Editing a minibinder against TonB

The target is TonB, a bacterial protein that relays energy from the inner membrane to transporters in the outer membrane.

Target sequence: MKYFVLFFVFVLAGCSSTHIDTSSNIIYVNTETDSPAKWVVKIEPKYPTDAFEQSIEGYLKFRAVINHRGALENIEVIESSPKGVFEFEGLRALKFWRFKPALLNGKLVKVEYQDKLVWKLNN

The binder is a helical miniprotein of 82 residues, and its starting sequence is: NEEEESEEEMERIAQKVAKEVKNKSDKVQDAFKELLDEVFASGSSESKLERIRKFRKRLKKILEMGDFSEELRAEIRQFISQ

Predicted structure:
Amino acid sequence: MKYFVLFFVFVLAGCSSTHIDTSSNIIYVNTETDSPAKWVVKIEPKYPTDAFEQSIEGYLKFRAVINHRGALENIEVIESSPKGVFEFEGLRALKFWRFKPALLNGKLVKVEYQDKLVWKLNN
Amino acid sequence: NEEEESEEEMERIAQKVAKEVKNKSDKVQDAFKELLDEVFASGSSESKLERIRKFRKRLKKILEMGDFSEELRAEIRQFISQ
């Protein structure tokens, strides 16, 4: 079934050999690509000073797109707790995350990504 | 092969640097982000060897900018000497 969809798209784009996937706002499921994107570098976020001093723990759940260059784009916070505490340092750290980009039929494609950043204190 | 092994070593070193960078100055963090953008965020247009050479050059500058653990410095010196 995947071959029919990919074959149809490839056939339509085949007449524009220099214009393959240039209009792709298509975002694929990572595990369904031929070569899924895999992390290479993940920086840990800093613990916000005020939260650390007040012993506040929490998390930030986000979704994003791993782009053709292996960086995160379109980062959207799904849930954070407490709200307004960890977003700045979390989002700042995500700017440093790098992946090997996903490949589908030998071409770089964008894929979905979701993860959770956790701030926890070692007592 | 040697190119794959060197690329794997480059990726391993980059992650170790990332662990220490979070506690460094904004200047060091920005320099590391530029390294990542230049070396890891490029498409398939550059050869592995060219990316590794850029990585070594950028790492050398970053080491001059901040205090990194001696263990990491030793690993980087070994990698750069290739």
């Amino acid at each position: 079934m995947k071959y029919f969809v990919l074959f149809f798209v490839f056939v339509l784009a085949g007449c524009s050999s220099t214009h393959i996937d240039t209009s792709s706002n298509i975002i694929y499921v990572n595990t369904e690509t031929d070569s899924p994107a895999k992390w290479v570098v993940k920086i840990e976020p800093k613990y916000p000073t005020d939260a650390f001093e007040q012993s506040i723990e929490g998390y930030l759940k986000f979704r994003a797109v791993i782009n053709h260059r292996g960086a995160l784009e379109n980062i959207e916070v799904i849930e954070s707790s407490p709200k307004g505490v960890f977003e700045f340092e979390g989002l700042r750290a995500l700017k440093f995350w790098r992946f090997k980009p996903a490949l589908l039929n030998g071409k770089l494609v964008k894929v979905e990504y979701q993860d959770k950043l956790v701030w926890k204190l070692n007592n | 092969n040697e190119e794959e092994e060197s690329e794997e070593e480059m990726e391993r070193i980059a992650q170790k640097v990332a662990k220490e960078v979070k506690n460094k100055s904004d200047k060091v963090q920005d320099a590391f982000k530029e390294l990542l953008d230049e070396v890891f965020a490029s498409g398939s247009s550059e050869s592995k060897l060219e990316r590794i050479r850029k990585f070594r050059k950028r790492l050398k500058k970053i080491l001059e900018m901040g205090d990194f653990s001696e263990e990491l410095r030793a690993e980087i010196r070994q990698f750069i000497s290739q």

The site on TonB is built around the strand residues Trp39 to Val41 and Arg98 to Lys100, together with the loop residues Lys42 to Glu44, the stretch around Arg69, and a helix carrying Phe96. It combines hydrophobic side chains with several positive charges, and the binder meets it with its first two helices. All structures and binding effects described here are computed, and only experiments could confirm them. Each variant is compared with the reference, the best design so far, which at first is the starting design.

The first variant carries K57R, in the binder's third helix, where Lys57 has no lasting contact with the target. Predicted binding is essentially unchanged, and the edit is not kept. Arg57 also stays off the interface, so exchanging one positive side chain for another probably makes little difference to TonB.

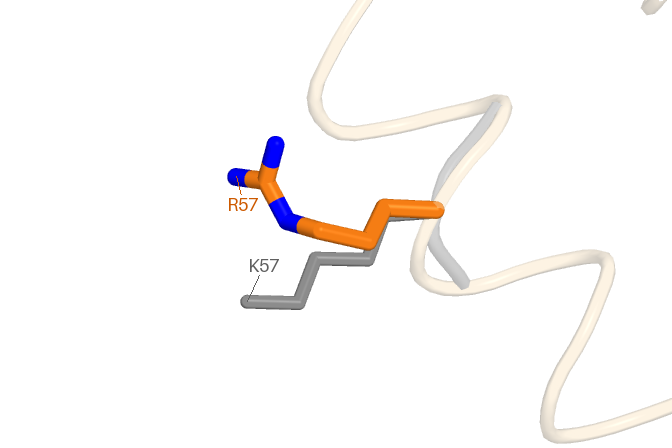
The K57R edit, with the old side chain in gray and the new one in orange; target residues, blue in these close-ups, are too distant to appear here. These views use one predicted model apiece and draw its polar contacts as dashes; a bond that most other predictions lack is treated as absent in the text.

E11Y replaces a first-helix glutamate that rests against the target's Val40 and forms a salt bridge with its Lys100. The result is a predicted gain, and this variant becomes the reference. Tyr11 lies against both target residues, while the binder's Glu8 takes over the salt bridge to Lys100. The ring probably covers the valine and the lysine's hydrocarbon stem better, with no net loss of charge pairing.

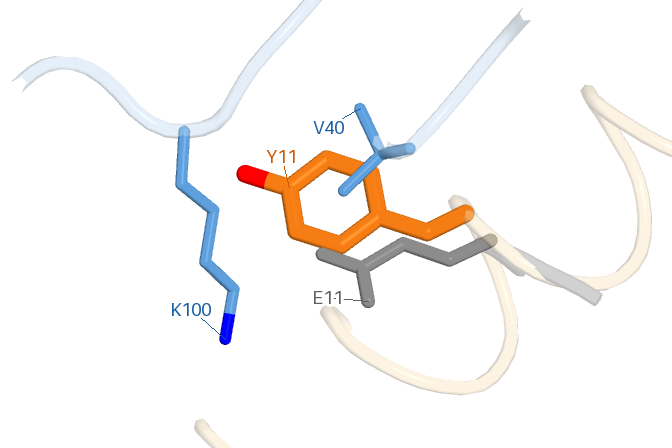
The E11Y edit beside the target's Val40 and Lys100.

In the binder's second helix, A41E changes an alanine that only grazes the target's Arg69. The edit is predicted to be harmless but no help, so the reference stands. Glu41 remains at the fringe of Arg69 and forms no salt bridge, a reminder that nearby opposite charges do not necessarily pair.

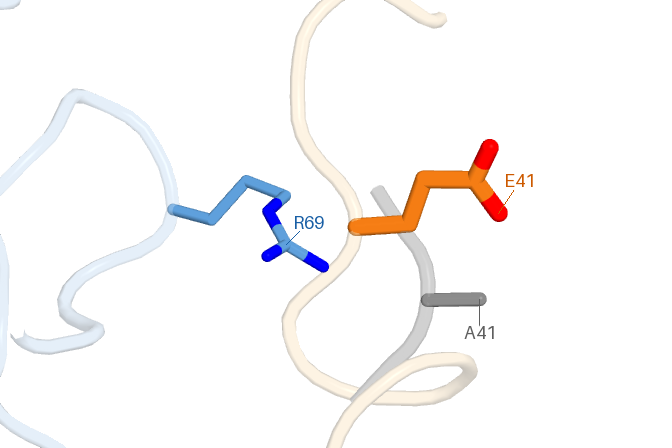
The A41E edit with the target's Arg69.

Y11Q exchanges the binder's tyrosine, which contacts TonB's Val40 and Lys100, for glutamine. This variant is predicted to bind much more weakly, and Tyr11 stays. Gln11 still touches Val40 and hydrogen bonds to the target backbone at Trp39 and Val40, but its contact with Lys100 is gone, as is the salt bridge from the binder's Glu8. The new hydrogen bonds, which must displace water to form, apparently cannot replace the ring's broad surface.

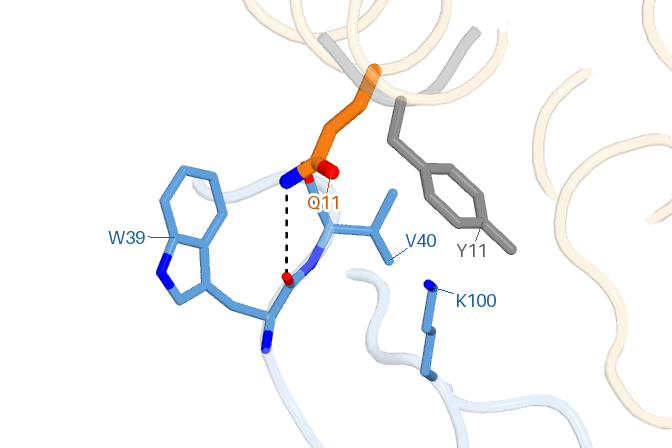
The Y11Q edit among the target's Trp39, Val40 and Lys100.

A18L enlarges a first-helix alanine that sits just within reach of the target's Val41, Lys42 and Ile43. A large predicted loss follows, and the edit is dropped. Leu18 reaches TonB's Ile43 and Phe96, but along the same binder helix Glu8 loses its salt bridge, Gln15 leaves the target's Trp39, and Lys22 no longer lies against its Glu44. The extra bulk may keep the helix from seating closely.

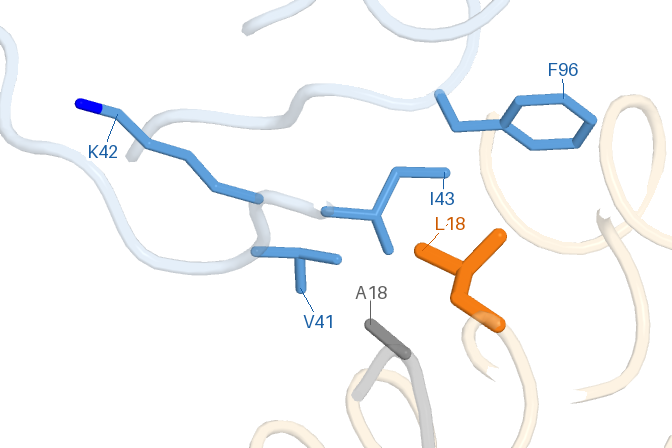
The A18L edit with the target's Val41, Lys42, Ile43 and Phe96.

L36W alters a second-helix leucine nestled among TonB's Val41, Phe96 and Arg98. By the model, the variant is far less likely to bind, so Leu36 is retained. Trp36 keeps Arg98 but trades Val41 and Phe96 for the target's Val40 and a hydrogen bond to its Arg69 backbone. The binder also shifts on the target, suggesting that tryptophan is too large for the space leucine fills.

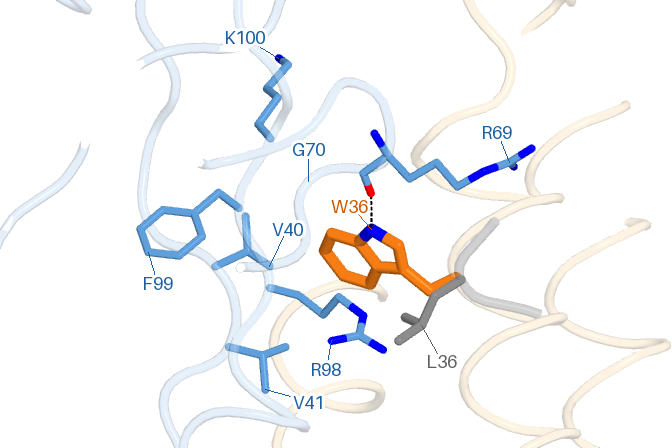
The L36W edit, with the old binder overlaid on the new pose, near target residues including Val40, Val41, Arg69 and Arg98.

Back in the first helix, V21W replaces a valine that lightly brushes the target's Ile43. This edit is predicted to be harmful and is set aside. Trp21 contacts TonB's Ile43 and Phe96, while the binder's Lys22 loses its own contact with Ile43. The large ring may be competing with its neighbour for the same surface.

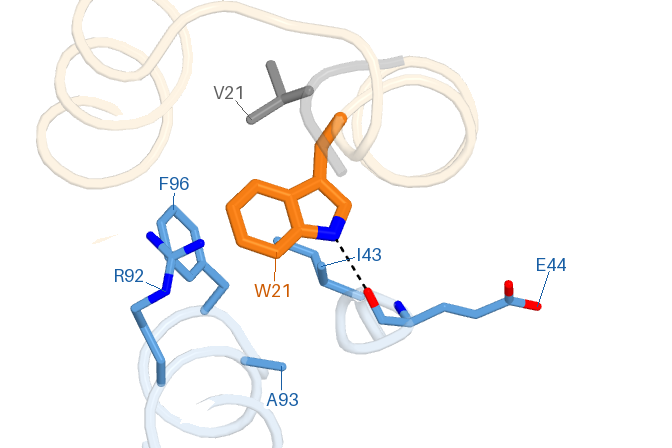
The V21W edit with the target's Ile43, Glu44, Arg92, Ala93 and Phe96.

Q15Y changes a first-helix glutamine that leans on the target's Trp39 and hydrogen bonds to the backbone of its Lys42. The variant is predicted to bind more weakly, leaving the reference as it is. Tyr15 touches Lys42 but preserves neither original interaction. Glutamine's flexible stem and amide tip seem to suit this spot better than a rigid ring does.

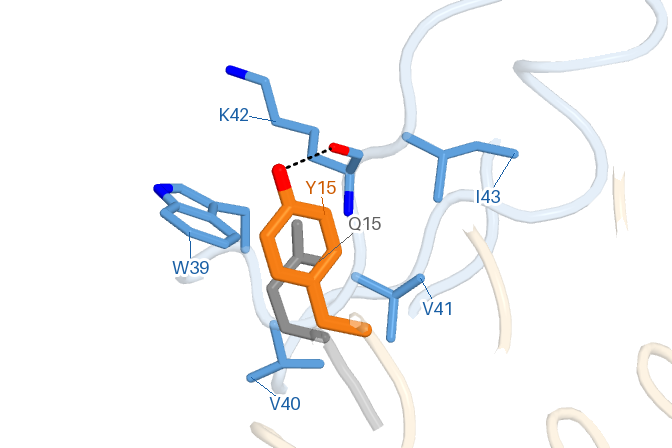
The Q15Y edit alongside target residues Trp39 to Ile43.

F40W swaps aromatic residues in the binder's second helix, where Phe40 lies against TonB's Val40 and Arg98. The variant is predicted to bind more tightly and becomes the reference, now carrying E11Y and F40W. Trp40 keeps the Arg98 contact, reaches the target's Gly70, and hydrogen bonds to the target backbone at Arg69 and Phe99. The likely advantage is that tryptophan offers both a wider face and a ring NH, a hydrogen bond donor that phenylalanine's side chain lacks.

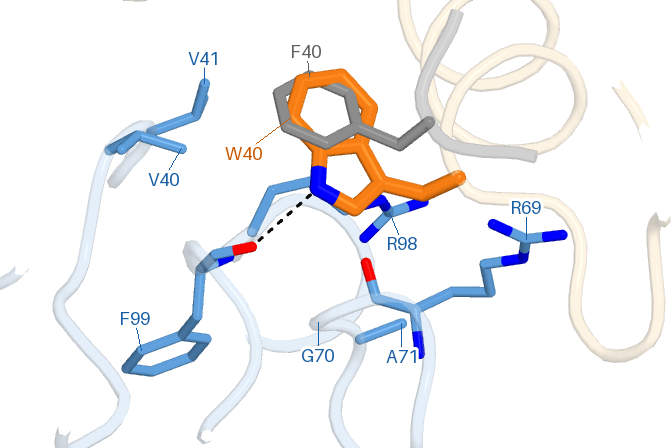
The F40W edit among target residues including Val40, Arg69, Gly70, Arg98 and Phe99.

Q15N shortens by one carbon the binder side chain that touches the target's Trp39 and bonds to its Lys42 backbone. The outcome is a predicted loss, and Gln15 remains. Asn15 hydrogen bonds to TonB's backbone at Val40 and Lys42, but the Trp39 contact disappears and the binder settles in a different position. A shorter amide can evidently find the backbone, yet probably cannot cover Trp39 at the same time.

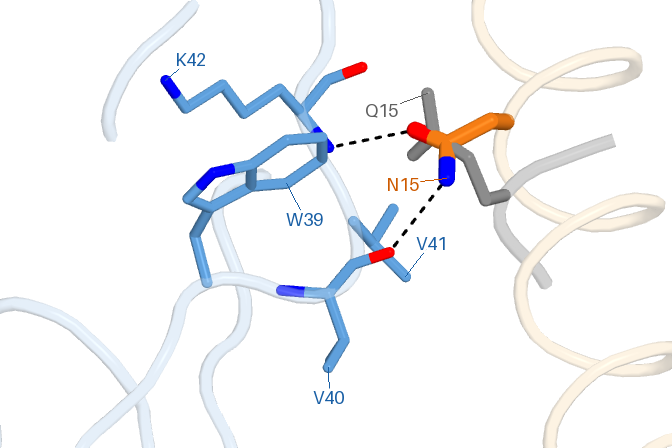
The Q15N edit with the target's Trp39, Val40, Val41 and Lys42.

S42G removes the side chain of a binder loop serine that has only glancing contact with the target's Asn67, Arg69 and Glu73. By the model, binding is about as likely as before, and the edit is not adopted. Gly42 merely skims Arg69, which suggests that the serine contributes little at this edge of the interface.

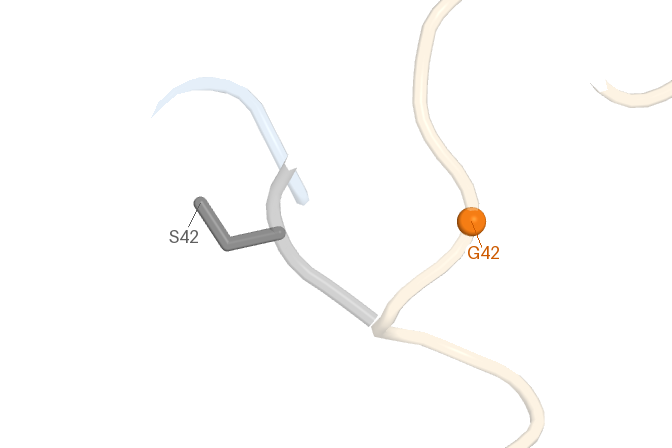
The S42G edit, with the old binder overlaid on the new pose and no target residue near enough to show.

K33V replaces a second-helix lysine that, in the current reference, sits against TonB's Lys95 and Phe96. The edit is predicted to be helpful and joins E11Y and F40W in a new reference. Val33 keeps both contacts. Elsewhere, the binder's Val21 reaches Phe96, and its Lys22 regains the target's Ile43 while exchanging a salt bridge with Glu44 for a hydrogen bond to that residue's backbone. Valine plausibly helps by supplying hydrophobic contact without placing a positive charge near the target's Lys95 and Arg98.

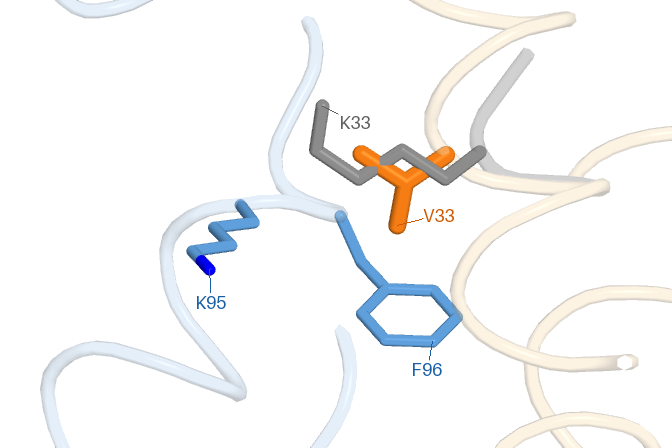
The K33V edit beside the target's Lys95 and Phe96.

Q15N now appears on this updated reference, where the binder's Gln15 still engages TonB's Trp39 and Lys42 backbone. The variant is again predicted to bind more weakly and is discarded. Asn15 bonds to the target backbone at Val40 and Lys42 and also touches Val41, but it misses Trp39. The same result in two backgrounds strengthens the inference that glutamine's length matters.

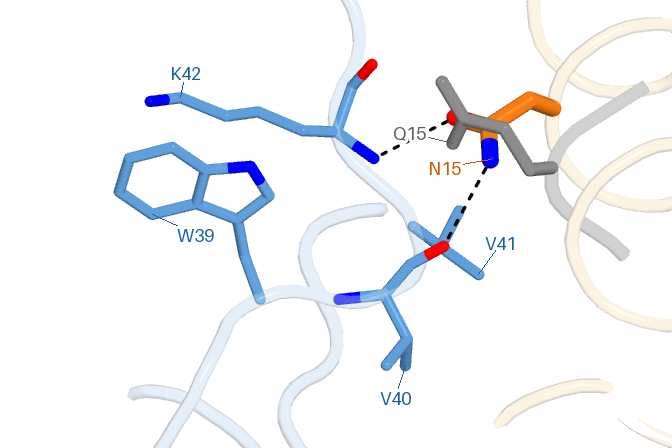
The Q15N edit next to target residues Trp39 to Lys42.

W40F puts phenylalanine in place of the binder's Trp40, which now contacts the target's Val40, Gly70 and Arg98 and hydrogen bonds to its Phe99 backbone. This brings a predicted loss, so tryptophan stays. Phe40 holds on to Val40 and Arg98 but gives up Gly70 and the hydrogen bond. No other contacts change, which supports the idea that these local interactions account for tryptophan's advantage.

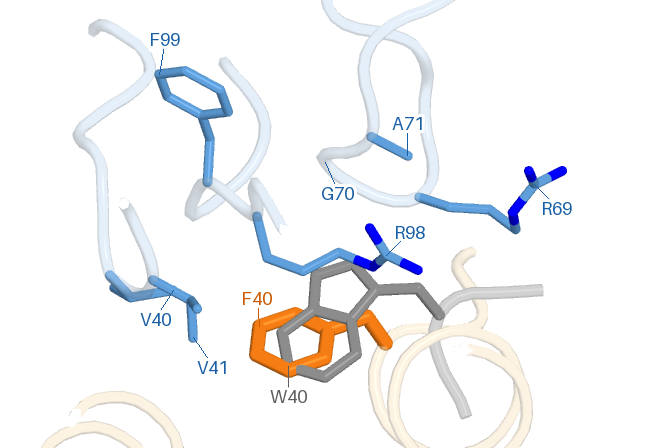
The W40F edit with target residues including Val40, Gly70, Arg98 and Phe99.

A14L enlarges a first-helix alanine that makes only faint contact with TonB's Val41. The edit is predicted to be very harmful and is not carried forward. Leu14 presses against Val41, but the binder's Glu8 loses its salt bridge to the target's Lys100, and Val33 parts from the target's Lys95. Losses on both binding helices suggest that leucine acts as a wedge where the proteins approach closely.

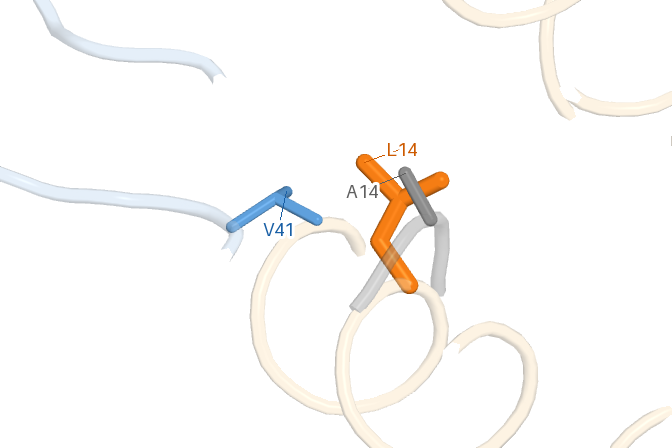
The A14L edit facing the target's Val41.

D37N removes the charge from a second-helix aspartate that forms a salt bridge with the target's Arg98. Predicted binding holds about level, and the reference keeps Asp37. Asn37 hydrogen bonds to the same arginine, so a neutral polar group of similar shape appears to be an adequate partner.

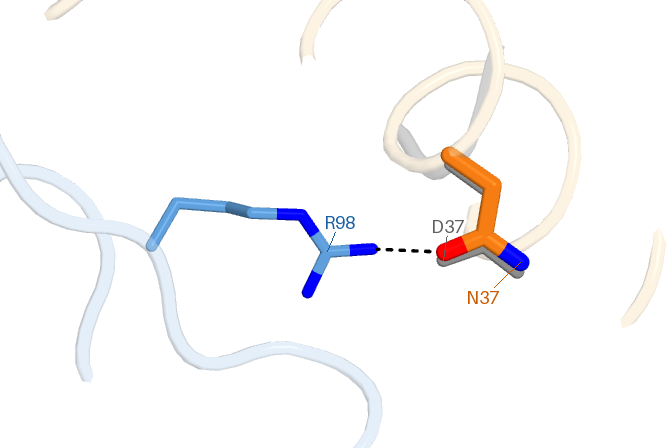
The D37N edit beside the target's Arg98.

D37L gives the same binder position a hydrocarbon side chain in place of the aspartate paired with TonB's Arg98. By the model, this variant is far less likely to bind, and it is dropped. The binder cannot be placed on the target with any confidence, so there are no new contacts to interpret. Given that asparagine is tolerated, the likely problem is the loss of a polar partner for Arg98, more than the loss of charge.

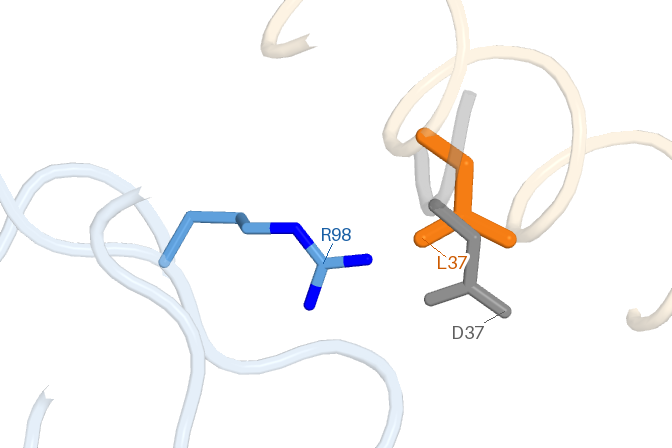
The D37L edit with the target's Arg98.

A14M introduces a long, unbranched side chain at the binder's Ala14, which scarcely meets the target's Val41. The predicted loss is large, and alanine is retained. Met14 contacts Val41, but as with leucine, the binder's Glu8 and Val33 lose TonB's Lys100 and Lys95, respectively. The binder's Trp40 also trades the target's Gly70 for Arg69. Since branched and flexible side chains fare alike, size is the probable cause.

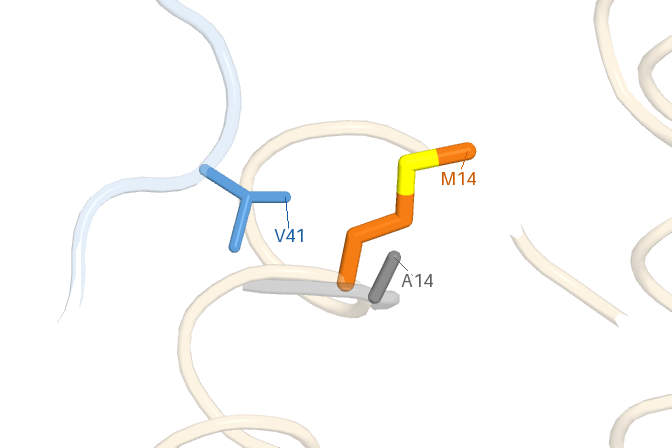
The A14M edit next to the target's Val41.

The best design overall carries E11Y, K33V and F40W. It is predicted to bind much more tightly than the starting design, and its interface is modelled with confidence.

Its sequence is: NEEEESEEEMYRIAQKVAKEVKNKSDKVQDAFVELLDEVWASGSSESKLERIRKFRKRLKKILEMGDFSEELRAEIRQFISQ

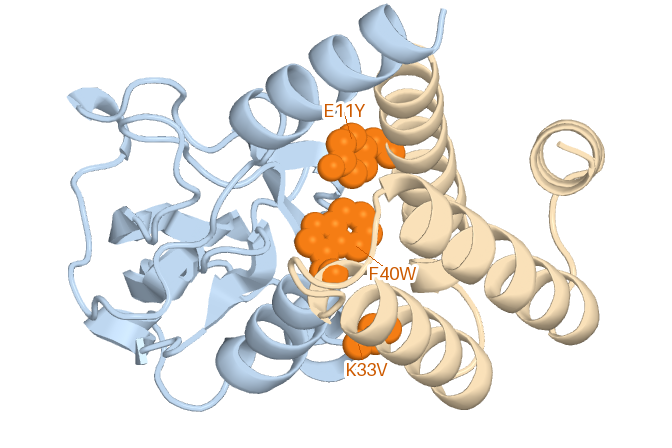
The whole final complex, with TonB in pale blue, the binder in pale orange, and the side chains that differ from the start as orange spheres.

The predictions favor a binder that lays two helices closely across this site. On the first helix, they favor an aromatic residue, Tyr11, over the target's Val40 and Lys100, with the binder's Glu8 nearby to pair with that lysine. Position 15 does best with glutamine, which reaches both TonB's Trp39 and its Lys42 backbone. Binder positions 14, 18 and 21 are best left small, as alanine, alanine and valine, since every larger replacement tried there brings a predicted loss despite making contacts of its own.

On the second helix, the predictions favor a compact, uncharged Val33 against the target's Lys95 and Phe96, and a medium-sized hydrophobic Leu36 against its Phe96 and Arg98. The binder's Gln29 and Phe32 also contact Phe96, though no variant tests them. Position 37 calls for a polar partner for Arg98, either aspartate or asparagine, and position 40 for tryptophan, which combines broad contact with a hydrogen bond to the target backbone. The things to avoid, by the model, are extra bulk at binder positions 14, 18, 21 and 36, a shorter amide or a ring at 15, a lysine at 33 beside TonB's positive charges, and a purely hydrophobic side chain at 37.